The binder covers a mostly helical surface on the delta subunit of ATP synthase F1 from Vampirovibrio, where leucines and phenylalanines lie among charged and polar side chains. All structures and binding effects here are computed and would need experimental confirmation.

Target, possibly one domain of the protein: MSNRLENNKVASRYAKALFESVQESGEVDRVHEDLRTVSDLLSQVPELAAFLENPGVPQADKQQFIDEQFGPKVTVWIHRLLKLLVDNHRAGVIPALVDQFSEFRNQAENSTSAEVITAVELEEELRNRIQKTLESTMGFSRVDLHNRVEPGLLGGAIIKIQDQVIDGSYVGRLEALRKQVQTL

Starting binder: RRRRRRSRRRRRRRRRRRRLPRLRFYGRILIAALALLAKSSGLMRELVVSAARWFARRIERLAEELR

Folding the sequences together gives this model.
């Protein structure tokens, strides 16, 4: 078996500790953004990820790099996390750590992501209405709605939220009808 | 006397063995970072620029030590 299972376990521990610490300070969103950006950098420059993981590179170089390049750019939480991971030879867990932190954030905020597939780009007003309807009908505090345009789609909208697929034209029709009934 | 000269040459060769592969590695990282620069914005761009500067300085220092 690969080290993937052990990396996920290690990543979960780091992510939980980070989330609990950051939650008290109210900086969860800021830390999440920084963490994703760092992970994206390492993904797009795998040579940099290799630098952090390479035992042939002096630990002092890795620590100095983190202090000088990340310290002034990211939150203190992410700065300290990066130094700790490198010091423990765990830089390789960063992608799994990001995923685990996102999951803790979603659970704590009672939030989820949804994709809306339409033939043309959604207007902001309609996008907000769909979002609010999903939040109220499905019991989420927040739904992060992402619009994908598929010009070949014949009418209406398709909403994918978690493992469900919903006909979005049905949502709009029900809301419009409900409003008409409420008006004298 | 001859012994002292051999010891000096051996130390210089050991330093080249350690530093030359590192110099090449840091060069690859610099090139990769510069390649991403044109496609980056916001915090990502700041990180890429900062990383490129750090590796450029490190490469220069390592190159000076190799003479």
């Amino acid at each position: 078996m690969s080290n993937r299972l052990e990396n996920n376990k290690v990543a979960s521990r780091y992510a939980k500790a980070l989330f609990e610490s950051v939650q008290e300070s109210g900086e969860v969103d800021r830390v999440h953004e920084d963490l994703r950006t760092v992970s994206d950098l390492l993904s797009q420059v795998p040579e940099l990820a290799a630098f952090l993981e390479n035992p042939g590179v002096p630990q002092a170089d890795k620590q100095q790099f983190i202090d000088e390049q990340f310290g002034p750019k990211v939150t203190v939480w992410i700065h300290r996390l990066l130094k700790l991971l490198v010091d423990n030879h765990r830089a390789g867990v960063i992608p799994a750590l990001v995923d685990q932190f996102s999951e803790f954030r979603n659970q704590a905020e009672n939030s989820t992501s949804a994709e809306v597939i339409t033939a043309v780009e959604l207007e902001e007003e309609l996008r907000n209405r769909i979002q609010k309807t999903l939040e109220s009908t499905m019991g989420f505090s927040r739904v992060d709605l992402h619009n994908r345009v598929e010009p070949g789609l014949l009418g209406g909208a398709i909403i994918k939220i978690q493992d469900q697929v919903i006909d979005g034209s049905y949502v709009g029709r029900l809301e419009a009808l409900r409003k008409q009934v409420q008006t004298l | 006397r001859r012994r002292r000269r051999r010891s000096r040459r051996r130390r210089r060769r050991r330093r080249r063995r350690r530093r030359l592969p590192r110099l090449r590695f840091y060069g690859r990282i610099l090139i990769a970072a510069l390649a991403l620069l044109a496609k980056s914005s916001g915090l990502m761009r700041e990180l890429v620029v900062s990383a490129a500067r750090w590796f450029a300085r490190r490469i220069e220092r390592l190159a000076e030590e190799l003479r």

This 67-residue minibinder meets the target with two helices. F25, Y26 and I29 on the first gather around the target's F51, while the second runs from the target's T37 and L41 to F65 and D61. Each variant is compared with the reference, the best design so far.

Should we expect the binder mutations F25S, M44Q and A51Y to leave binding intact, or change it? They change predicted binding, much for the worse. No reliable bound arrangement emerges. Polar side chains replace F25, which lay against the target's F51, and M44, which lay against L41, while tyrosine may crowd the target's F65. Any of these could be responsible.

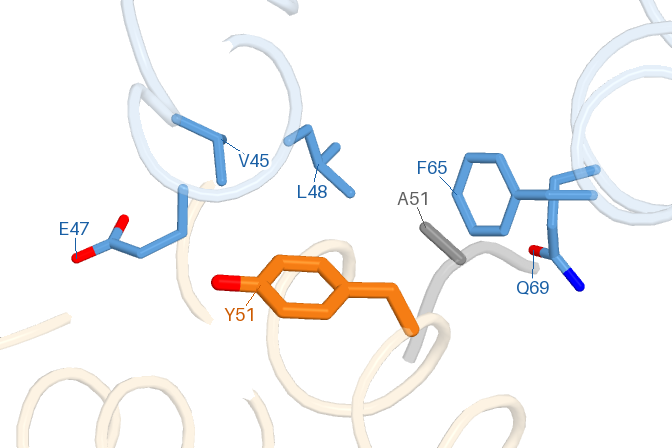
A51Y near the target's L48, F65 and Q69, with the old side chain gray, the new one orange and target residues blue. Each close-up shows one of several predicted models, with close polar atoms joined by dashes; the description keeps to bonds found in a majority of the models.

Will the target be bound less tightly after F25Y, A32R and M44Y? Yes, far less tightly in the prediction. Y25 hydrogen-bonds to the target's backbone at E47 and F51 but gives up A50, N54 and V57. R32 forms a salt bridge with the target's E47, and Y44 keeps methionine's partners, although the binder's L47 leaves L41. The new polar bonds may not repay the lost packing.

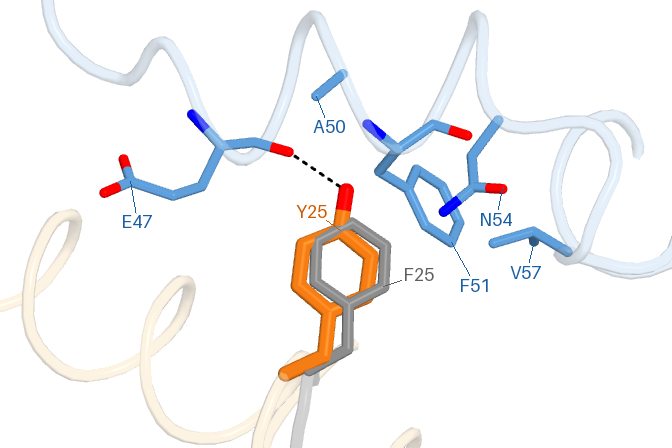
F25Y beside the target's E47, A50, F51, N54 and V57.

Does the variant with A33L and R58K bind more tightly than the reference? Yes, it is predicted to bind more tightly. A33 only grazed the target's V45, whereas leucine reaches far enough to nestle against it. K58 preserves the salt bridge to the target's D61. Added nonpolar contact is a plausible cause, though neither mutation appears alone. Both enter the reference.

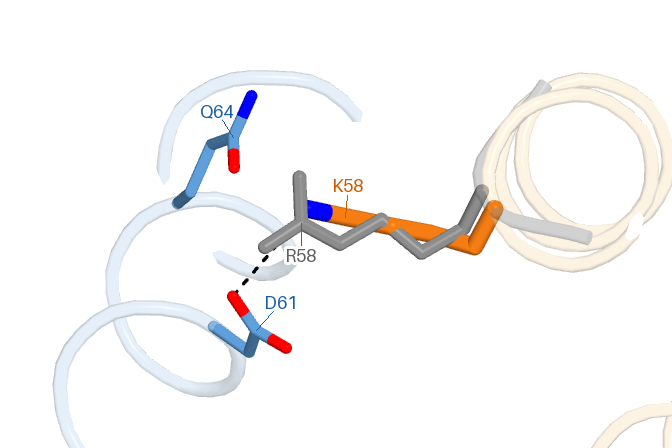
R58K beside the target's D61 and Q64.

Should we expect I29F and E46K to alter binding? Yes, predicted binding deteriorates sharply. The model finds no dependable placement for this binder. I29 sat against the target's E47 and F51, where a rigid ring may not fit, and K46 puts a positive charge where glutamate touched the target's positive K73.

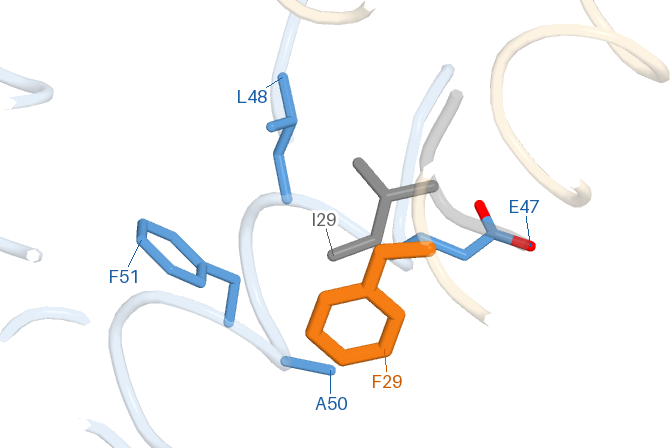
I29F near the target's E47, L48, A50 and F51.

Will F25R and F55V loosen the binder's hold? Yes, the predicted hold is looser. R25 trades the target's A50 and F51 for V57. F55 rested among the target's L48, F51 and F65, and the shorter valine keeps no lasting contact. Losing these rings probably outweighs a new salt bridge from the binder's R22 to D61.

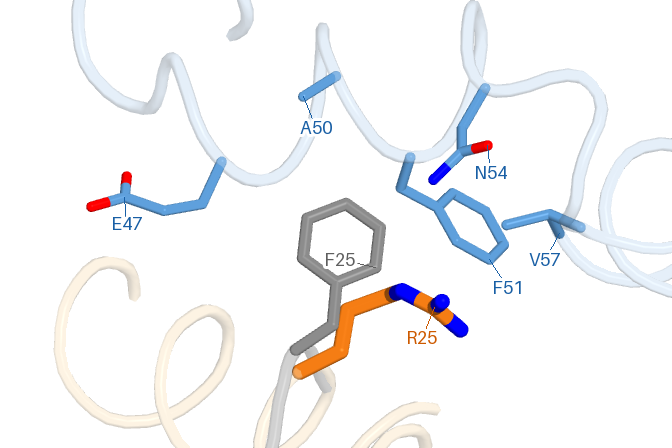
F25R near the target's A50, F51 and V57.

Is binding tighter than the reference with F25L, Y26N and E46D? No, it is predicted to be weaker. Both original rings lay against the target's F51, which L25 and N26 only brush, while D46 still meets K73. Thinner cover over F51 is a likely explanation.

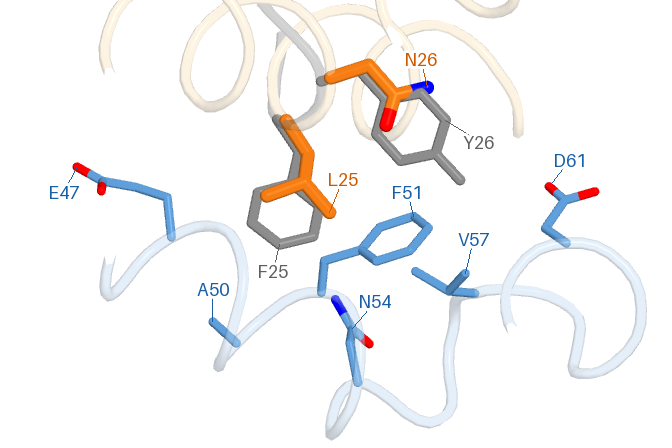
F25L and Y26N around the target's F51, V57 and D61.

Should we expect L33F, M44L and S50K to preserve binding, or shift it? They leave predicted binding about intact. F33 keeps the target's V45 and adds L48, but L44 retreats from T37 and D40 and only skims L41 and Q44. K50 leans on the target's Q69 where serine made a hydrogen bond. Gains and losses may cancel, and the reference stays.

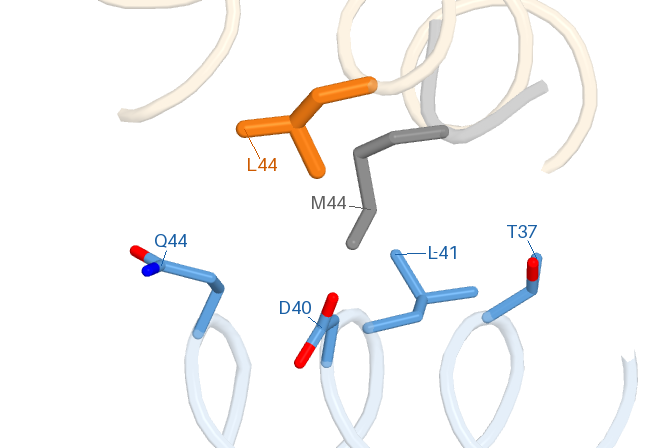
M44L beside the target's T37, D40, L41 and Q44.

Will the target be held less tightly after R22E, L43M and M44L? No, about as tightly, by the prediction. E22 lets go of the target's P58, M43 adds V74 to T37 and K73, and L44 keeps T37 and L41 but not D40. These positions seem to allow some latitude, but nothing is carried forward.

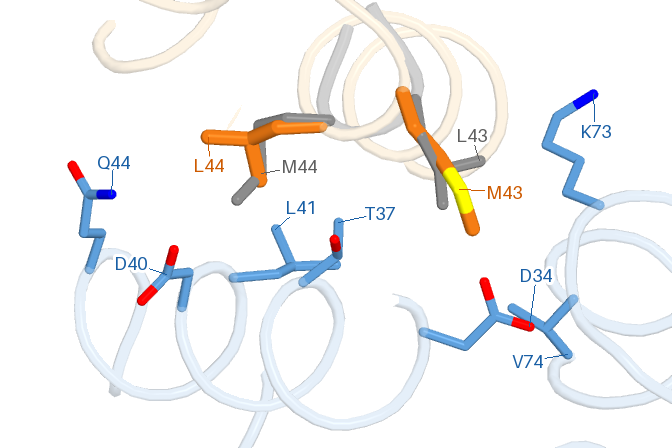
M44L and L43M near the target's T37, L41, K73 and V74.

Does the variant with L33Y and F55N outdo the reference? No, its predicted binding is much weaker. Y33 still meets the target's V45, but N55 loses the hold on L48, F51 and F65. Since another ring was tolerated at 33, suspicion falls on the small, polar residue at 55, though tyrosine's hydroxyl could contribute.

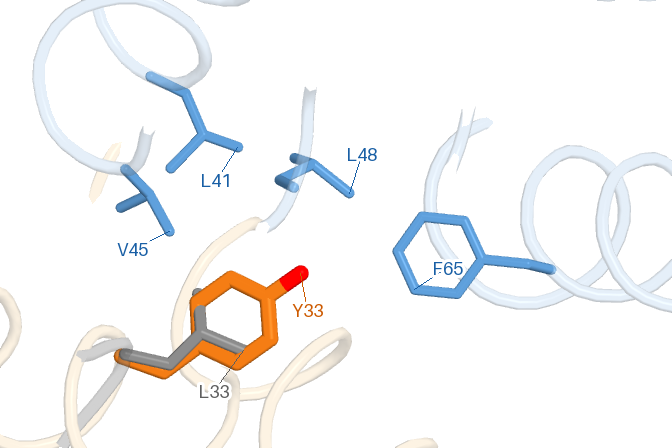
L33Y near the target's L41, V45, L48 and F65.

Should we expect F25L and R57Y to change binding? No, predicted binding stays about level, and the reference stands. L25 retains the target's F51 but not A50. Y57 forfeits the salt bridge to E68, while the binder's R22 and K58 pick up D61 and Q64, respectively. Leucine can apparently serve at 25, which points toward Y26N or E46D in the earlier F25L variant.

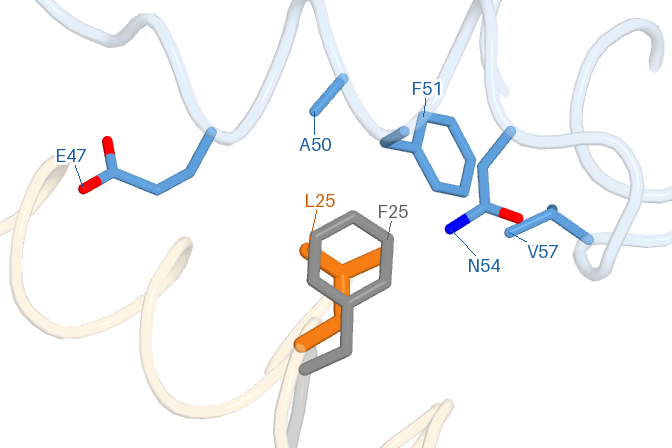
F25L near the target's A50, F51 and V57.

Will L33A and L47K weaken the grip on the target? Yes, the predicted grip is far weaker. No trustworthy complex is obtained. The starting binder managed with A33, so L47K is the likelier cause: it puts a charge where leucine met the target's nonpolar L41 and F70, next to the like-charged K73.

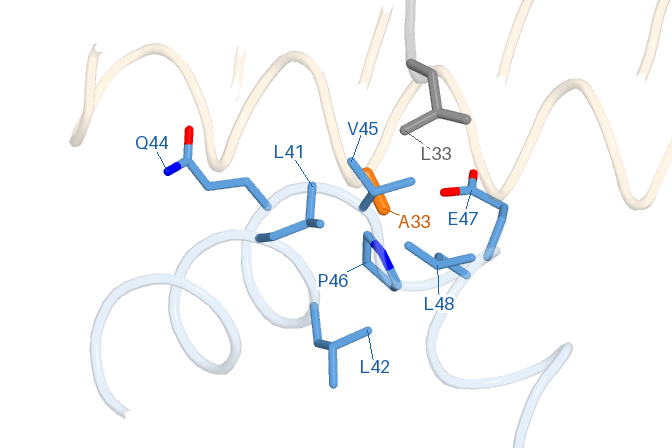
L33A, laid onto the earlier design's pose, near the target's Q44, V45 and L48.

Do L47I, S50G and W54F give tighter binding than the reference? Yes, predicted binding is tighter. I47 keeps the target's F70 and K73 but releases L41, and G50 makes a backbone hydrogen bond to Q69. W54 spread over F51, D61, F65, E68 and Q69, whereas F54 settles on Q64 and F65. The binder's K58 also gains a hydrogen bond to Q64. Smaller side chains may let this helix seat better, but the credit cannot be divided. All three join the reference.

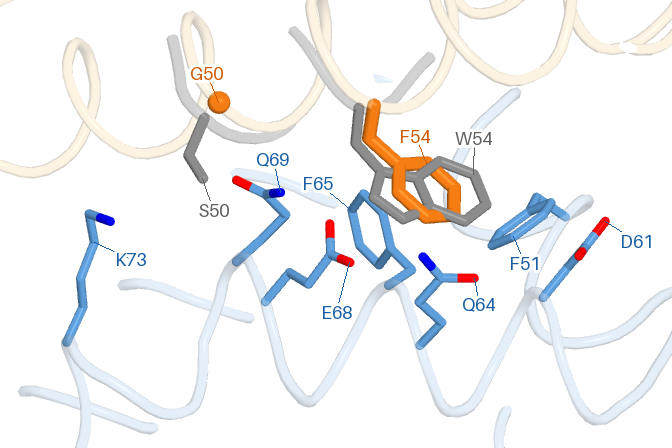
W54F and S50G near the target's Q64, F65, E68 and Q69.

Should we expect binding to hold steady through Y26F, I47L and F54L? No, it is predicted to weaken. Without its hydroxyl, F26 cannot hydrogen-bond to the target's D61, and it also leaves V57. L47 regains L41, L54 swaps Q64 for Q69, and the binder's G50 loses its backbone bond. The lost hydrogen bonds may explain the decline.

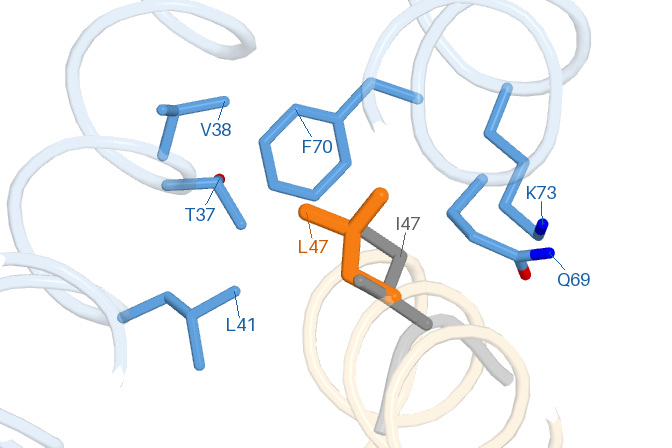
I47L beside the target's L41, F70 and K73.

Will the target be bound less tightly with L43V and V48I? No, predicted binding is about equal, so the reference remains. V43 slips away from the target's K73, and I48, like valine before it, only grazes L41. Both positions appear peripheral.

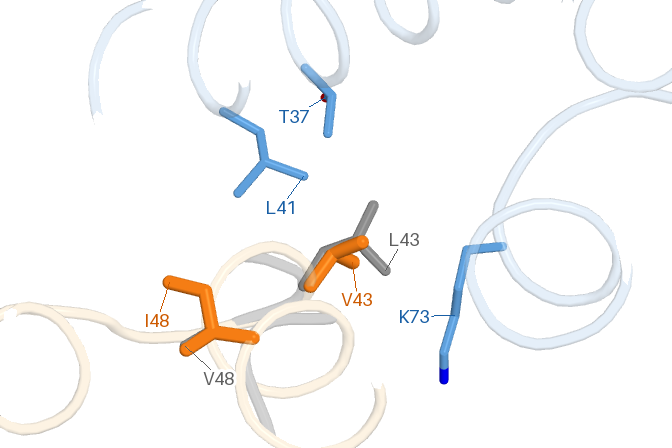
L43V and V48I near the target's T37, L41 and K73.

Does the variant with L43V and E46S bind more tightly than the reference? No, predicted binding is essentially unchanged, and neither mutation is kept. V43 again loses the target's K73, while S46 hydrogen-bonds to that lysine, which glutamate scarcely reached.

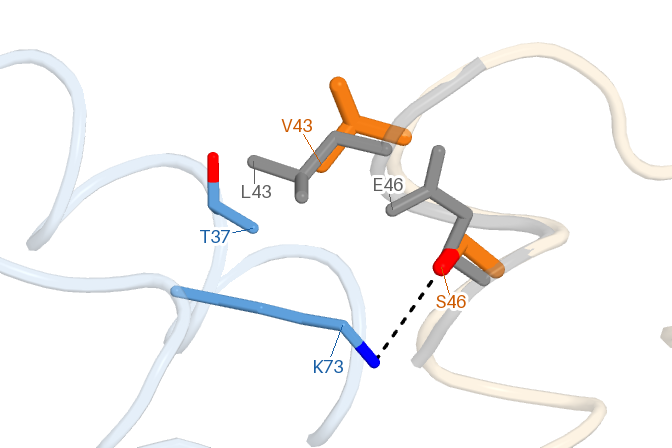
E46S and L43V near the target's T37 and K73.

The best design overall carries A33L, L47I, S50G, W54F and R58K, and is predicted to bind better than the starting binder.

Final binder: RRRRRRSRRRRRRRRRRRRLPRLRFYGRILIALLALLAKSSGLMREIVVGAARFFARKIERLAEELR

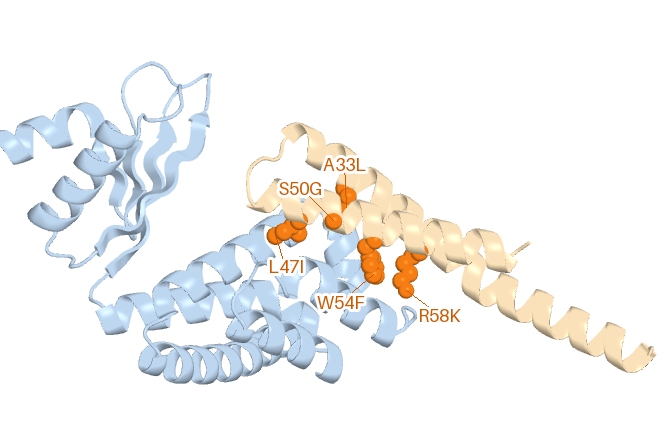
The final complex, with the target pale blue, the binder pale orange and side chains that differ from the start as orange spheres.

For this target, the predictions favor nonpolar cover over F51 and F65, supplied by the binder's F25 (or leucine), Y26, I29, A51, F54 and F55. They favor leucine at 33 against the target's V45 and an aliphatic residue at 47 against F70. Around this core, they favor the binder's Y26 and K58 bonding to D61, and G50 close to Q69. Positions 22, 43, 48 and 57 look more forgiving.

Because mutations came in groups, the warnings are inferences. The predictions disfavor small or polar replacements for F55, polar or charged residues at 25, lysine at 47, and possibly lysine at 46 or large rings at 29 and 51.